The target is NADH-quinone oxidoreductase subunit C.

Target sequence: MALTNEIIREKLIEKFGEELTSWEEPYGMLSFSSDKNLNLKVLQFLYDESTLQFRFLTDLCAVHYPDNAGKELAVVYHLHNLKENIRLRYKIYTPISKPDVFSATALYSAANWMERETYDFFGVNFVGHPNLKRILNIDEMEYFPLRKEYPLEDQKRTDKDNEMFGREGRTPAFVT

Starting minibinder: SIEFLIETLNSLVDYLNGLLAKSKRWYRRVTAYGDKEDAAILKGIIANYKSQIEITKAAIAILEKLLAQ

Modelled complex:
Amino acid sequence: MALTNEIIREKLIEKFGEELTSWEEPYGMLSFSSDKNLNLKVLQFLYDESTLQFRFLTDLCAVHYPDNAGKELAVVYHLHNLKENIRLRYKIYTPISKPDVFSATALYSAANWMERETYDFFGVNFVGHPNLKRILNIDEMEYFPLRKEYPLEDQKRTDKDNEMFGREGRTPAFVT
Amino acid sequence: SIEFLIETLNSLVDYLNGLLAKSKRWYRRVTAYGDKEDAAILKGIIANYKSQIEITKAAIAILEKLLAQ
């Protein structure tokens, strides 16, 4: 029997119950959220559980929701079970005022530089990261360029300076 | 089946190409800032992904020959 979103959801609910919230399947990809402090337990379970084995981190990024008080920053994990060819999206939220999130680098080597990039742009502090420092912006920079104060009202910024993004579903534009 | 395994390995190549592209982008940026330590680390990471892609593609080629028999 092939792995399905229903089987994945059932296994996750069996392990974590109501700690997992915001279930959705946008375009067929199962998505859910939890409290930020549960992130390593959820990721470890997805990695280890014999029917799940989500061993591949395809992306780790952040989204800024300025209007979501106390949960202004989301950290988004995109996971893949290559054998079953099924993807999963897992989200946690953190207050922008105390943006501490446990680092996933012990589970996913790919998280190392993805967390550094996320820190560089959004200021999420990945606790336990072996070398959390900026990549694209100098260390003396005291701001995080992909944070937003408000939803975007116009699109006057050039690609080089246009680092503000709408909610969920947008990616940063980079001029390289 | 051999076809299923080929599909899985092609998905692995796609995954590795994604990480390679990210790593190359990071490499360009850290080189522009003059961070020689990070550049050396990323150069090693890039070489490792390229090697894994080559090995995986070689495995696919072997399986495609078996499928053609």
């Amino acid at each position: 029997m092939a792995l399905t979103n229903e089987i994945i959801r059932e296994k996750l609910i069996e392990k974590f119950g109501e700690e997992l919230t915001s279930w959705e399947e946008p375009y067929g990809m199962l998505s859910f959220s939890s409290d930020k402090n549960l992130n390593l337990k959820v990721l470890q379970f997805l990695y280890d559980e014999s029917t799940l084995q989500f061993r591949f981190l395809t992306d780790l990024c952040a989204v800024h929701y300025p209007d979501n008080a106390g949960k202004e920053l989301a950290v988004v994990y995109h996971l893949h079970n290559l054998k079953e060819n099924i993807r999963l999206r897992y989200k946690i939220y953190t207050p922008i005022s105390k943006p501490d999130v446990f680092s996933a680098t012990a589970l996913y080597s790919a998280a190392n530089w993805m967390e550094r990039e996320t820190y560089d742009f959004f200021g999420v502090n990945f606790v336990g990261h072996p070398n959390l420092k900026r990549i694209l912006n100098i260390d003396e920079m005291e701001y995080f360029p992909l944070r937003k104060e408000y939803p975007l009202e116009d699109q006057k910024r050039t690609d080089k300076d246009n680092e503000m993004f709408g909610r969920e579903g947008r990616t940063p534009a980079f001029v390289t | 089946s051999i076809e299923f395994l080929i599909e899985t390995l092609n998905s692995l190549v796609d995954y590795l190409n994604g990480l390679l592209a990210k790593s190359k982008r990071w490499y360009r940026r850290v080189t522009a800032y003059g961070d020689k330590e990070d550049a050396a680390i990323l150069k090693g990471i890039i070489a490792n992904y390229k090697s894994q892609i080559e090995i995986t593609k070689a495995a696919i080629a072997i399986l495609e020959k078996l499928l053609a028999q």

All structures and changes in binding described here are computed predictions, not measurements.

Step 1 is p.Tyr33Lys. Tyr33, in the binder's first helix, rests against target Leu136 and Asn137. As a result of the edit, predicted affinity decreases, and the starting design remains the incumbent. Lys33 hydrogen-bonds to the backbone of target Ile135 but gives up the packing, which suggests that the ring is worth more here than the new bond.

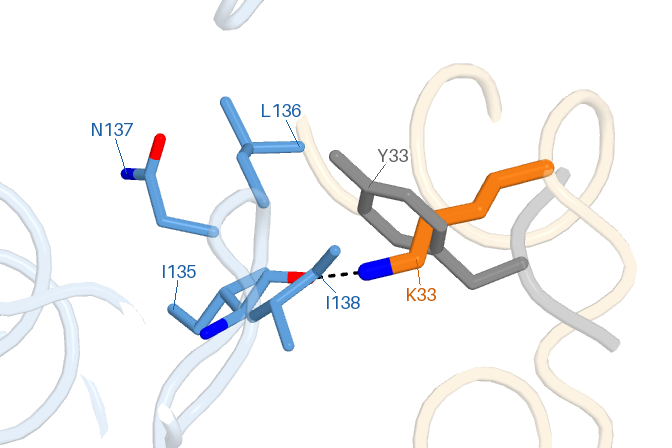
The p.Tyr33Lys edit, with the old side chain gray, the new one orange, and target residues including Ile135, Leu136 and Asn137 blue. The close-ups each come from a single predicted structure, whose polar contacts are dashed; the text counts only contacts that most of the models share.

Step 2 is p.Thr8Lys + p.Tyr15Leu, both in the first helix. Thr8 grazes target Leu82 and Lys83, while Tyr15 lies against target Phe56, Leu57 and Thr58 and hydrogen-bonds to the Leu57 backbone. The predicted interface for this pair is far worse than that of the incumbent, which stays. The variant cannot be placed reliably on the target. Losing the tyrosine's contacts may be responsible, but so may the added lysine.

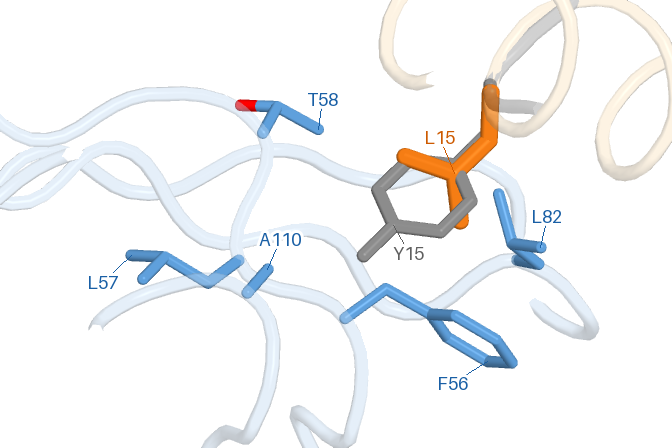
The p.Tyr15Leu edit, overlaid on the incumbent's pose near target Phe56, Leu57 and Thr58.

Step 3 is p.Leu42Phe. Leu42, in the binder's second helix, sits against target Trp113. The computed affinity conferred by the edit trails the incumbent's by a wide margin, so it is dropped. No dependable pose emerges. Phenylalanine is still hydrophobic, so the trouble may be fitting a larger, rigid ring beside the tryptophan.

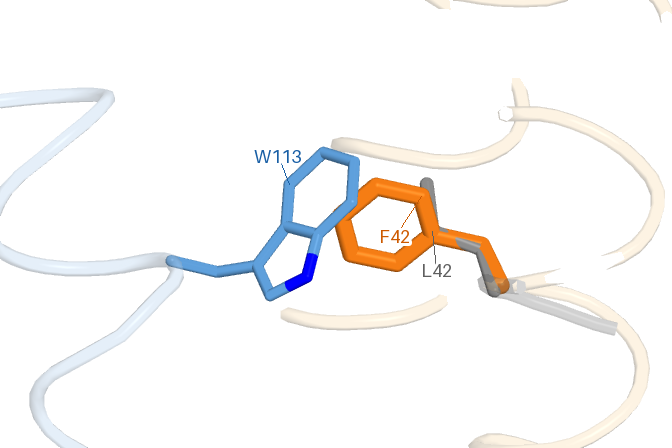
The p.Leu42Phe edit, overlaid on the incumbent's pose beside target Trp113.

Step 4 is p.Arg25Tyr + p.Asp38Ile. Arg25, in the first helix, touches target Thr176. Asp38, in the second, lies against target Trp113 and forms salt bridges with target Arg116 and Lys133. The pair is predicted to strongly disfavor complex formation and is set aside. Its binding geometry is uncertain. Isoleucine cannot pair with the two basic residues, a plausible cost, although the edit at position 25 could also contribute.

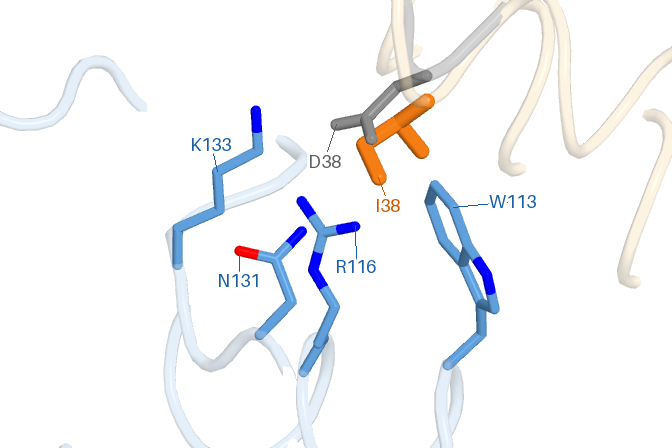
The p.Asp38Ile edit, overlaid on the incumbent's pose near target Trp113, Arg116 and Lys133.

Step 5 is p.Thr8Tyr + p.Asp38Tyr. It replaces the threonine that skims target Leu82 and Lys83 and the aspartate that bridges target Arg116 and Lys133. On the prediction, I'd call the pair a heavy loser for binding, and the incumbent stands. Again the binder has no trustworthy placement. Both variants that remove the charge at position 38 fare badly, which hints that it matters, though neither isolates it.

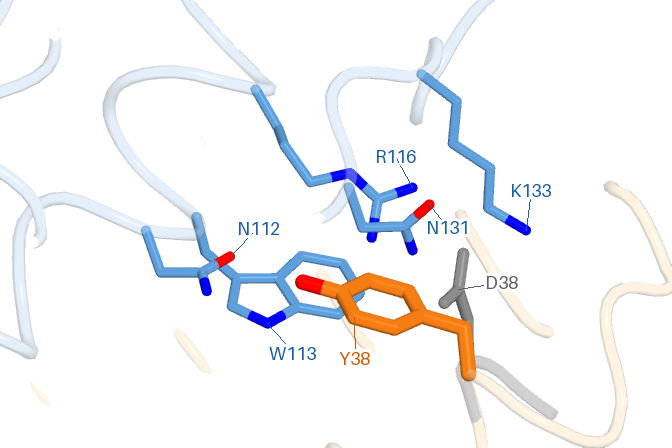
The p.Asp38Tyr edit, overlaid on the incumbent's pose near target Trp113, Arg116 and Lys133.

Step 6 is p.Leu42Val, at the leucine that meets target Trp113. As a result of the edit, modelled affinity decreases sharply, and leucine is retained. The pose is too uncertain to assign contacts. Valine is shorter and generally less suited to a helix. With phenylalanine also losing, the position seems to depend on shape as well as hydrophobicity.

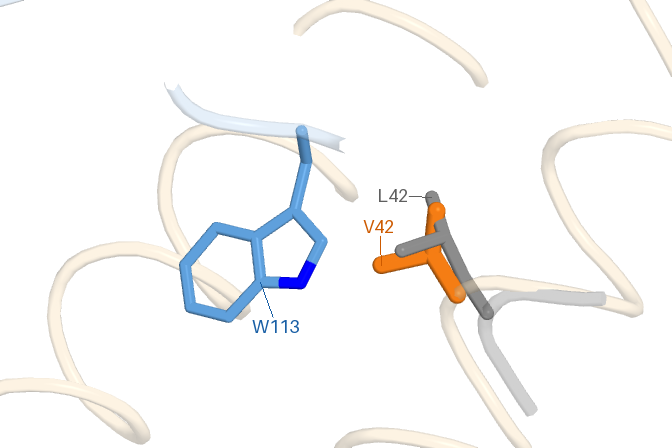
The p.Leu42Val edit beside target Trp113.

Step 7 is p.Leu12Phe + p.Tyr33Phe. Leu12, in the first helix, contacts target Leu82, and Tyr33 covers target Leu136 and Asn137. The computed interface for this pair is worse than the incumbent's, so neither edit is kept. Phe12 reaches target Phe56 as well as Leu82, while Phe33 holds on to Leu136 but loses Asn137. The missing hydroxyl at 33 or the added bulk at 12 could each explain the decline.

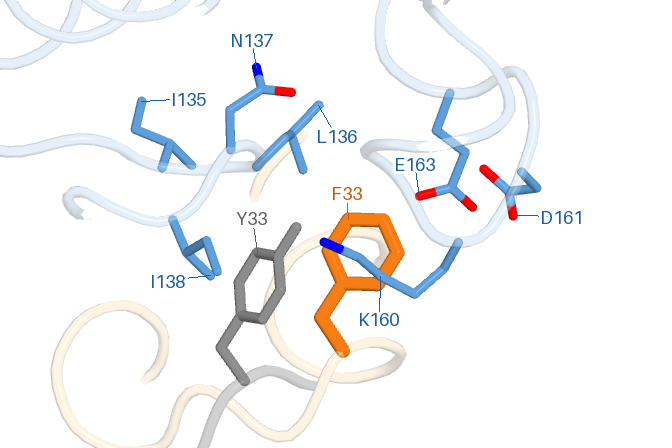
The p.Tyr33Phe edit near target Ile135, Leu136, Asn137 and Ile138.

Step 8 is p.Arg29Met. Arg29, in the first helix, only brushes target Leu136, Val175 and Thr176. The predicted affinity conferred by the edit exceeds that of the incumbent, and this variant takes its place. Met29 settles against target Phe121, Ile135 and Leu136. A flexible, nonpolar side chain probably suits this hydrophobic patch better than a charged one that is costly to strip of water.

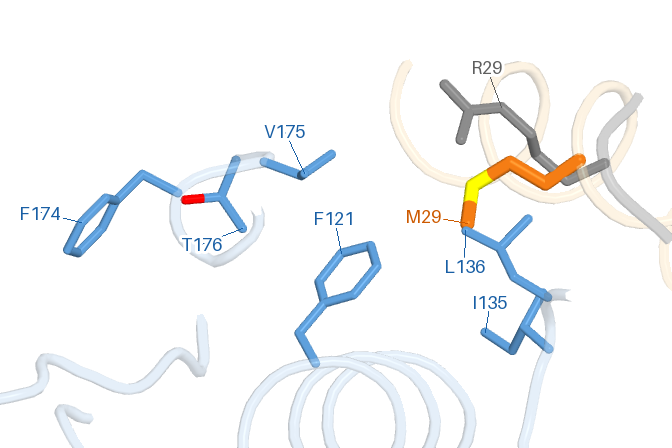
The p.Arg29Met edit near target Phe121, Ile135, Leu136 and Val175.

Step 9 is p.Tyr15Met + p.Ile41Trp. Tyr15 lies along target Phe56, Leu57 and Thr58, and Ile41, in the second helix, makes only glancing contact with target Trp113. The pair is expected to greatly disfavor complex formation and is discarded. In a shifted pose, Met15 touches target Phe56, Thr58 and His80 but lacks the backbone hydrogen bond, and Trp41 leans on target Trp113 and Arg116.

Elsewhere, binder Thr8, Leu19 and Lys22 gain contact with target Leu82, Thr58 and Trp113, respectively. However, binder Leu19 leaves target Ala110, binder Trp26 leaves target Met114, and binder Arg25 loses a salt bridge to target Glu117. The rearrangement appears to cost more than the new packing returns.

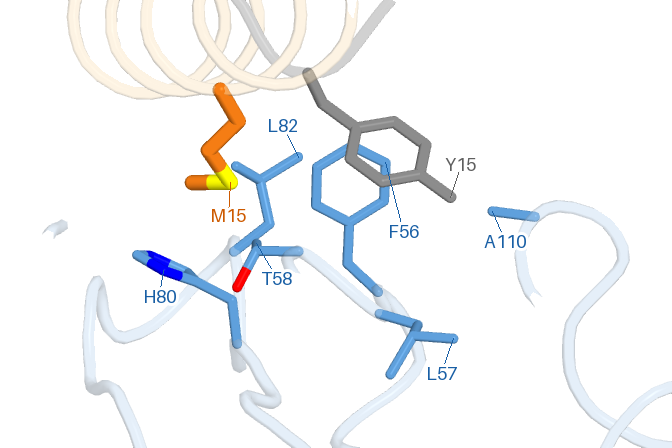
The p.Tyr15Met edit near target Phe56, Leu57, Thr58 and His80.

Step 10 is p.Trp26Thr. Trp26, in the first helix, nestles among target Trp113, Met114 and Glu117 and hydrogen-bonds to that glutamate. I'd call the edit a major loser for predicted binding, leaving the incumbent in place. No reliable complex is obtained. Threonine is presumably too small to replace the indole's broad surface or to reach its hydrogen-bond partner.

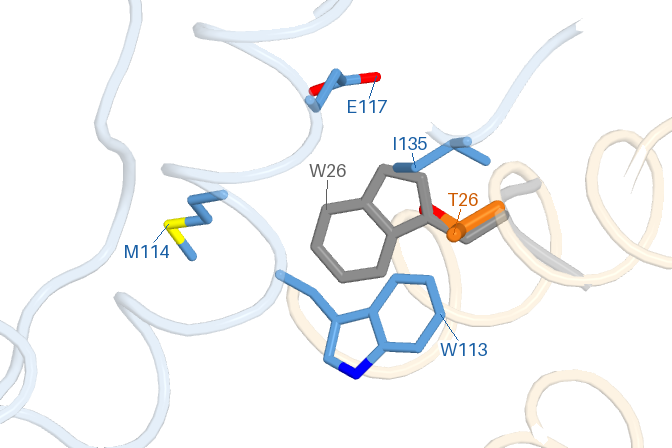
The p.Trp26Thr edit, overlaid on the incumbent's pose near target Trp113, Met114 and Glu117.

Step 11 is p.Lys22Leu. Lys22, in the first helix, forms a salt bridge with target Asp59 and runs alongside target Met114. As a result of the edit, computed affinity decreases steeply, and lysine stays. Leu22 touches target Arg167 instead, and binder Met29 loses contact with target Ile135. The likely cause is that Asp59 is deprived of its positive partner.

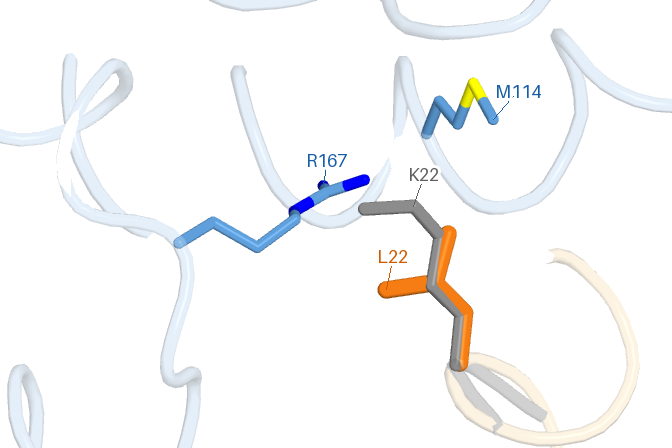
The p.Lys22Leu edit near target Met114 and Arg167, with the old binder overlaid on the new pose.

Step 12 is p.Tyr15Phe + p.Ile41Glu. Tyr15 contacts target Phe56 through Thr58 and bonds to the Leu57 backbone, while Ile41 scarcely reaches target Trp113. The modelled interface for this pair is better than the incumbent's, and both edits are carried forward with Met29. The pose shifts. Phe15 loses the hydrogen bond but keeps the packing and adds target Gly169, Arg170 and Thr171. Glu41 lies against Trp113 and hydrogen-bonds to it, as suits a carboxylate near an indole NH. Either edit, or both, may supply the gain.

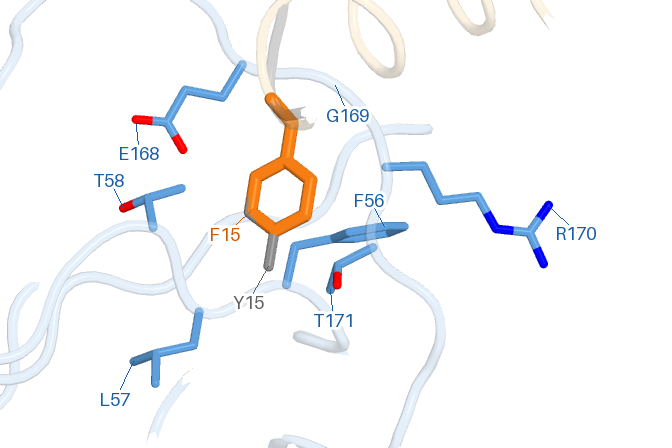
The p.Tyr15Phe edit near target Phe56, Thr58 and Arg170, with the old binder overlaid on the new pose.

Step 13 is p.Leu12Asn + p.Leu42Val. Leu12 now touches target Leu82 and Arg170, and Leu42 still meets target Trp113. The expected affinity conferred by the pair trails the incumbent's, so both leucines remain. Asn12 keeps only Leu82, while Val42 does reach Trp113. As the pose moves, binder Ser11 hydrogen-bonds to target Asn85, and binder Phe15 trades target Leu57 for His80 and Arg87. Valine already fared badly alone in an earlier background, so the loss cannot be pinned on the asparagine.

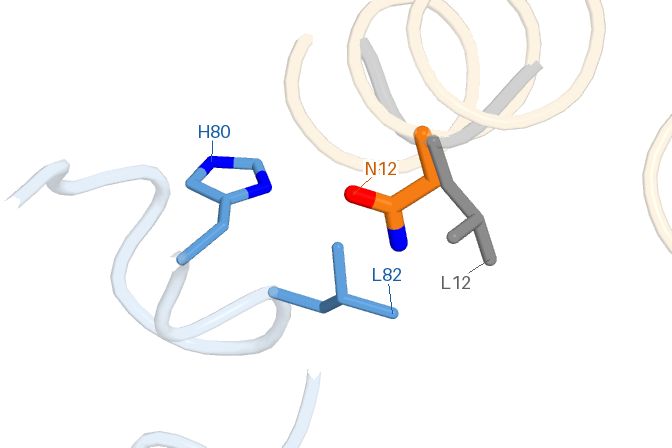
The p.Leu12Asn edit near target His80 and Leu82, with the old binder overlaid on the new pose.

Step 14 is p.Leu12Tyr + p.Glu41Phe. Leu12 sits against target Leu82 and Arg170, and Glu41 touches and hydrogen-bonds to target Trp113. The pair is predicted to heavily disfavor complex formation, and the incumbent is unchanged. The binder repositions, with Tyr12 on target Phe56 and Leu82, and Phe41 on Trp113 without the hydrogen bond. That lost bond may matter, as may a ring at position 12, a feature shared with step 7.

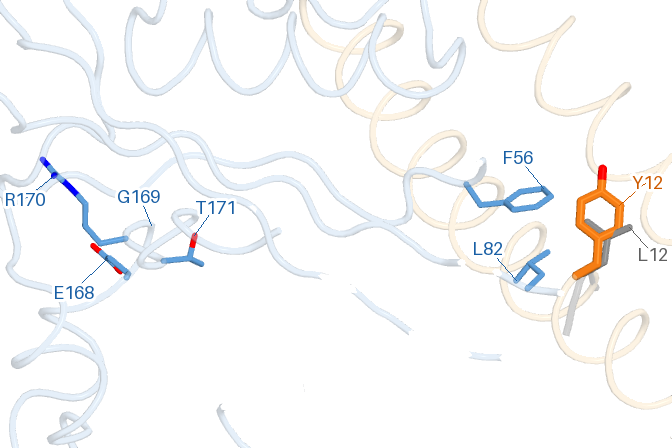
The p.Leu12Tyr edit near target Phe56, Leu82 and Arg170.

Step 15 is p.Phe15Asp + p.Lys22Arg. Phe15 contacts target Phe56 through Thr58 and Gly169 through Thr171, while Lys22 pairs with target Asp59 and touches target Met114. I'd call the pair a winner for predicted binding, and it becomes the incumbent. In a shifted pose, Asp15 retains Phe56 and Thr58, hydrogen-bonds to target His80 and forms a salt bridge with target Arg87. Arg22 keeps the lysine's partners and adds a salt bridge to target Glu117 and a hydrogen bond to the backbone of target Leu60.

Binder Phe4 also gains target Glu84 and Asn85, and binder Thr8 gains target Leu82. Well-matched charges plausibly outweigh the lost aromatic packing, though neither edit is tested alone.

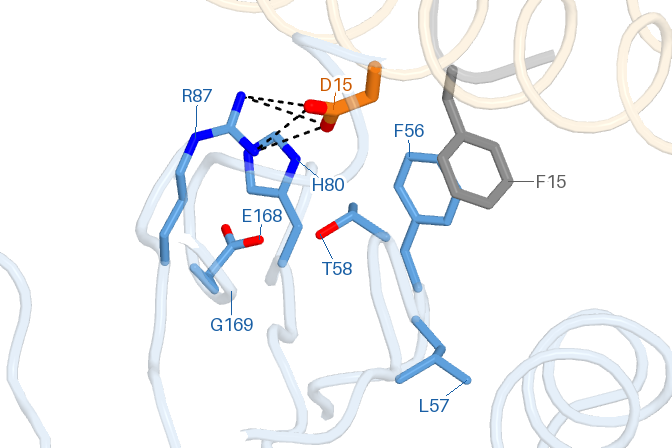
The p.Phe15Asp edit near target Phe56, Thr58, His80 and Arg87.

The best design overall is p.Tyr15Asp + p.Lys22Arg + p.Arg29Met + p.Ile41Glu. It is predicted to bind far better than the start, and its interface is modelled with confidence.

Final sequence: SIEFLIETLNSLVDDLNGLLARSKRWYRMVTAYGDKEDAAELKGIIANYKSQIEITKAAIAILEKLLAQ

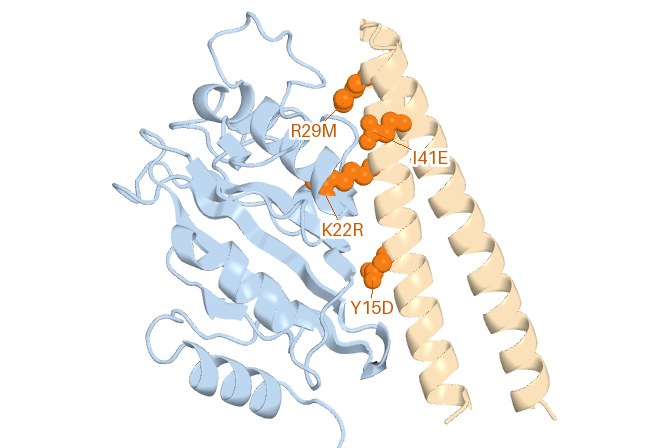
The whole final complex, with the target pale blue, the binder pale orange and the side chains that differ from the start as orange spheres.

The predictions favor a binder that surrounds target Trp113, with tryptophan at 26, valine at 30 and leucine at 42. They also favor a nonpolar methionine at 29 and a tyrosine at 33 against target Leu136, and leucine at 12 near target Leu82. Around this packing they favor complementary polar groups: a long, positive side chain at 22 for target Asp59 and Glu117, aspartate at 38 for target Arg116 and Lys133, glutamate at 41 for the Trp113 hydrogen bond, and aspartate at 15 for target His80 and Arg87. The preferences at 12, 15, 38 and 41, and for arginine over lysine at 22, rest on paired edits and are less certain.

The predictions argue against shrinking binder Trp26, swapping Leu42 for valine or phenylalanine, removing the charge at 22, or placing a basic residue at 29 or 33. More tentatively, they also disfavor an uncharged residue at 38 and aromatic rings at 12 or 41.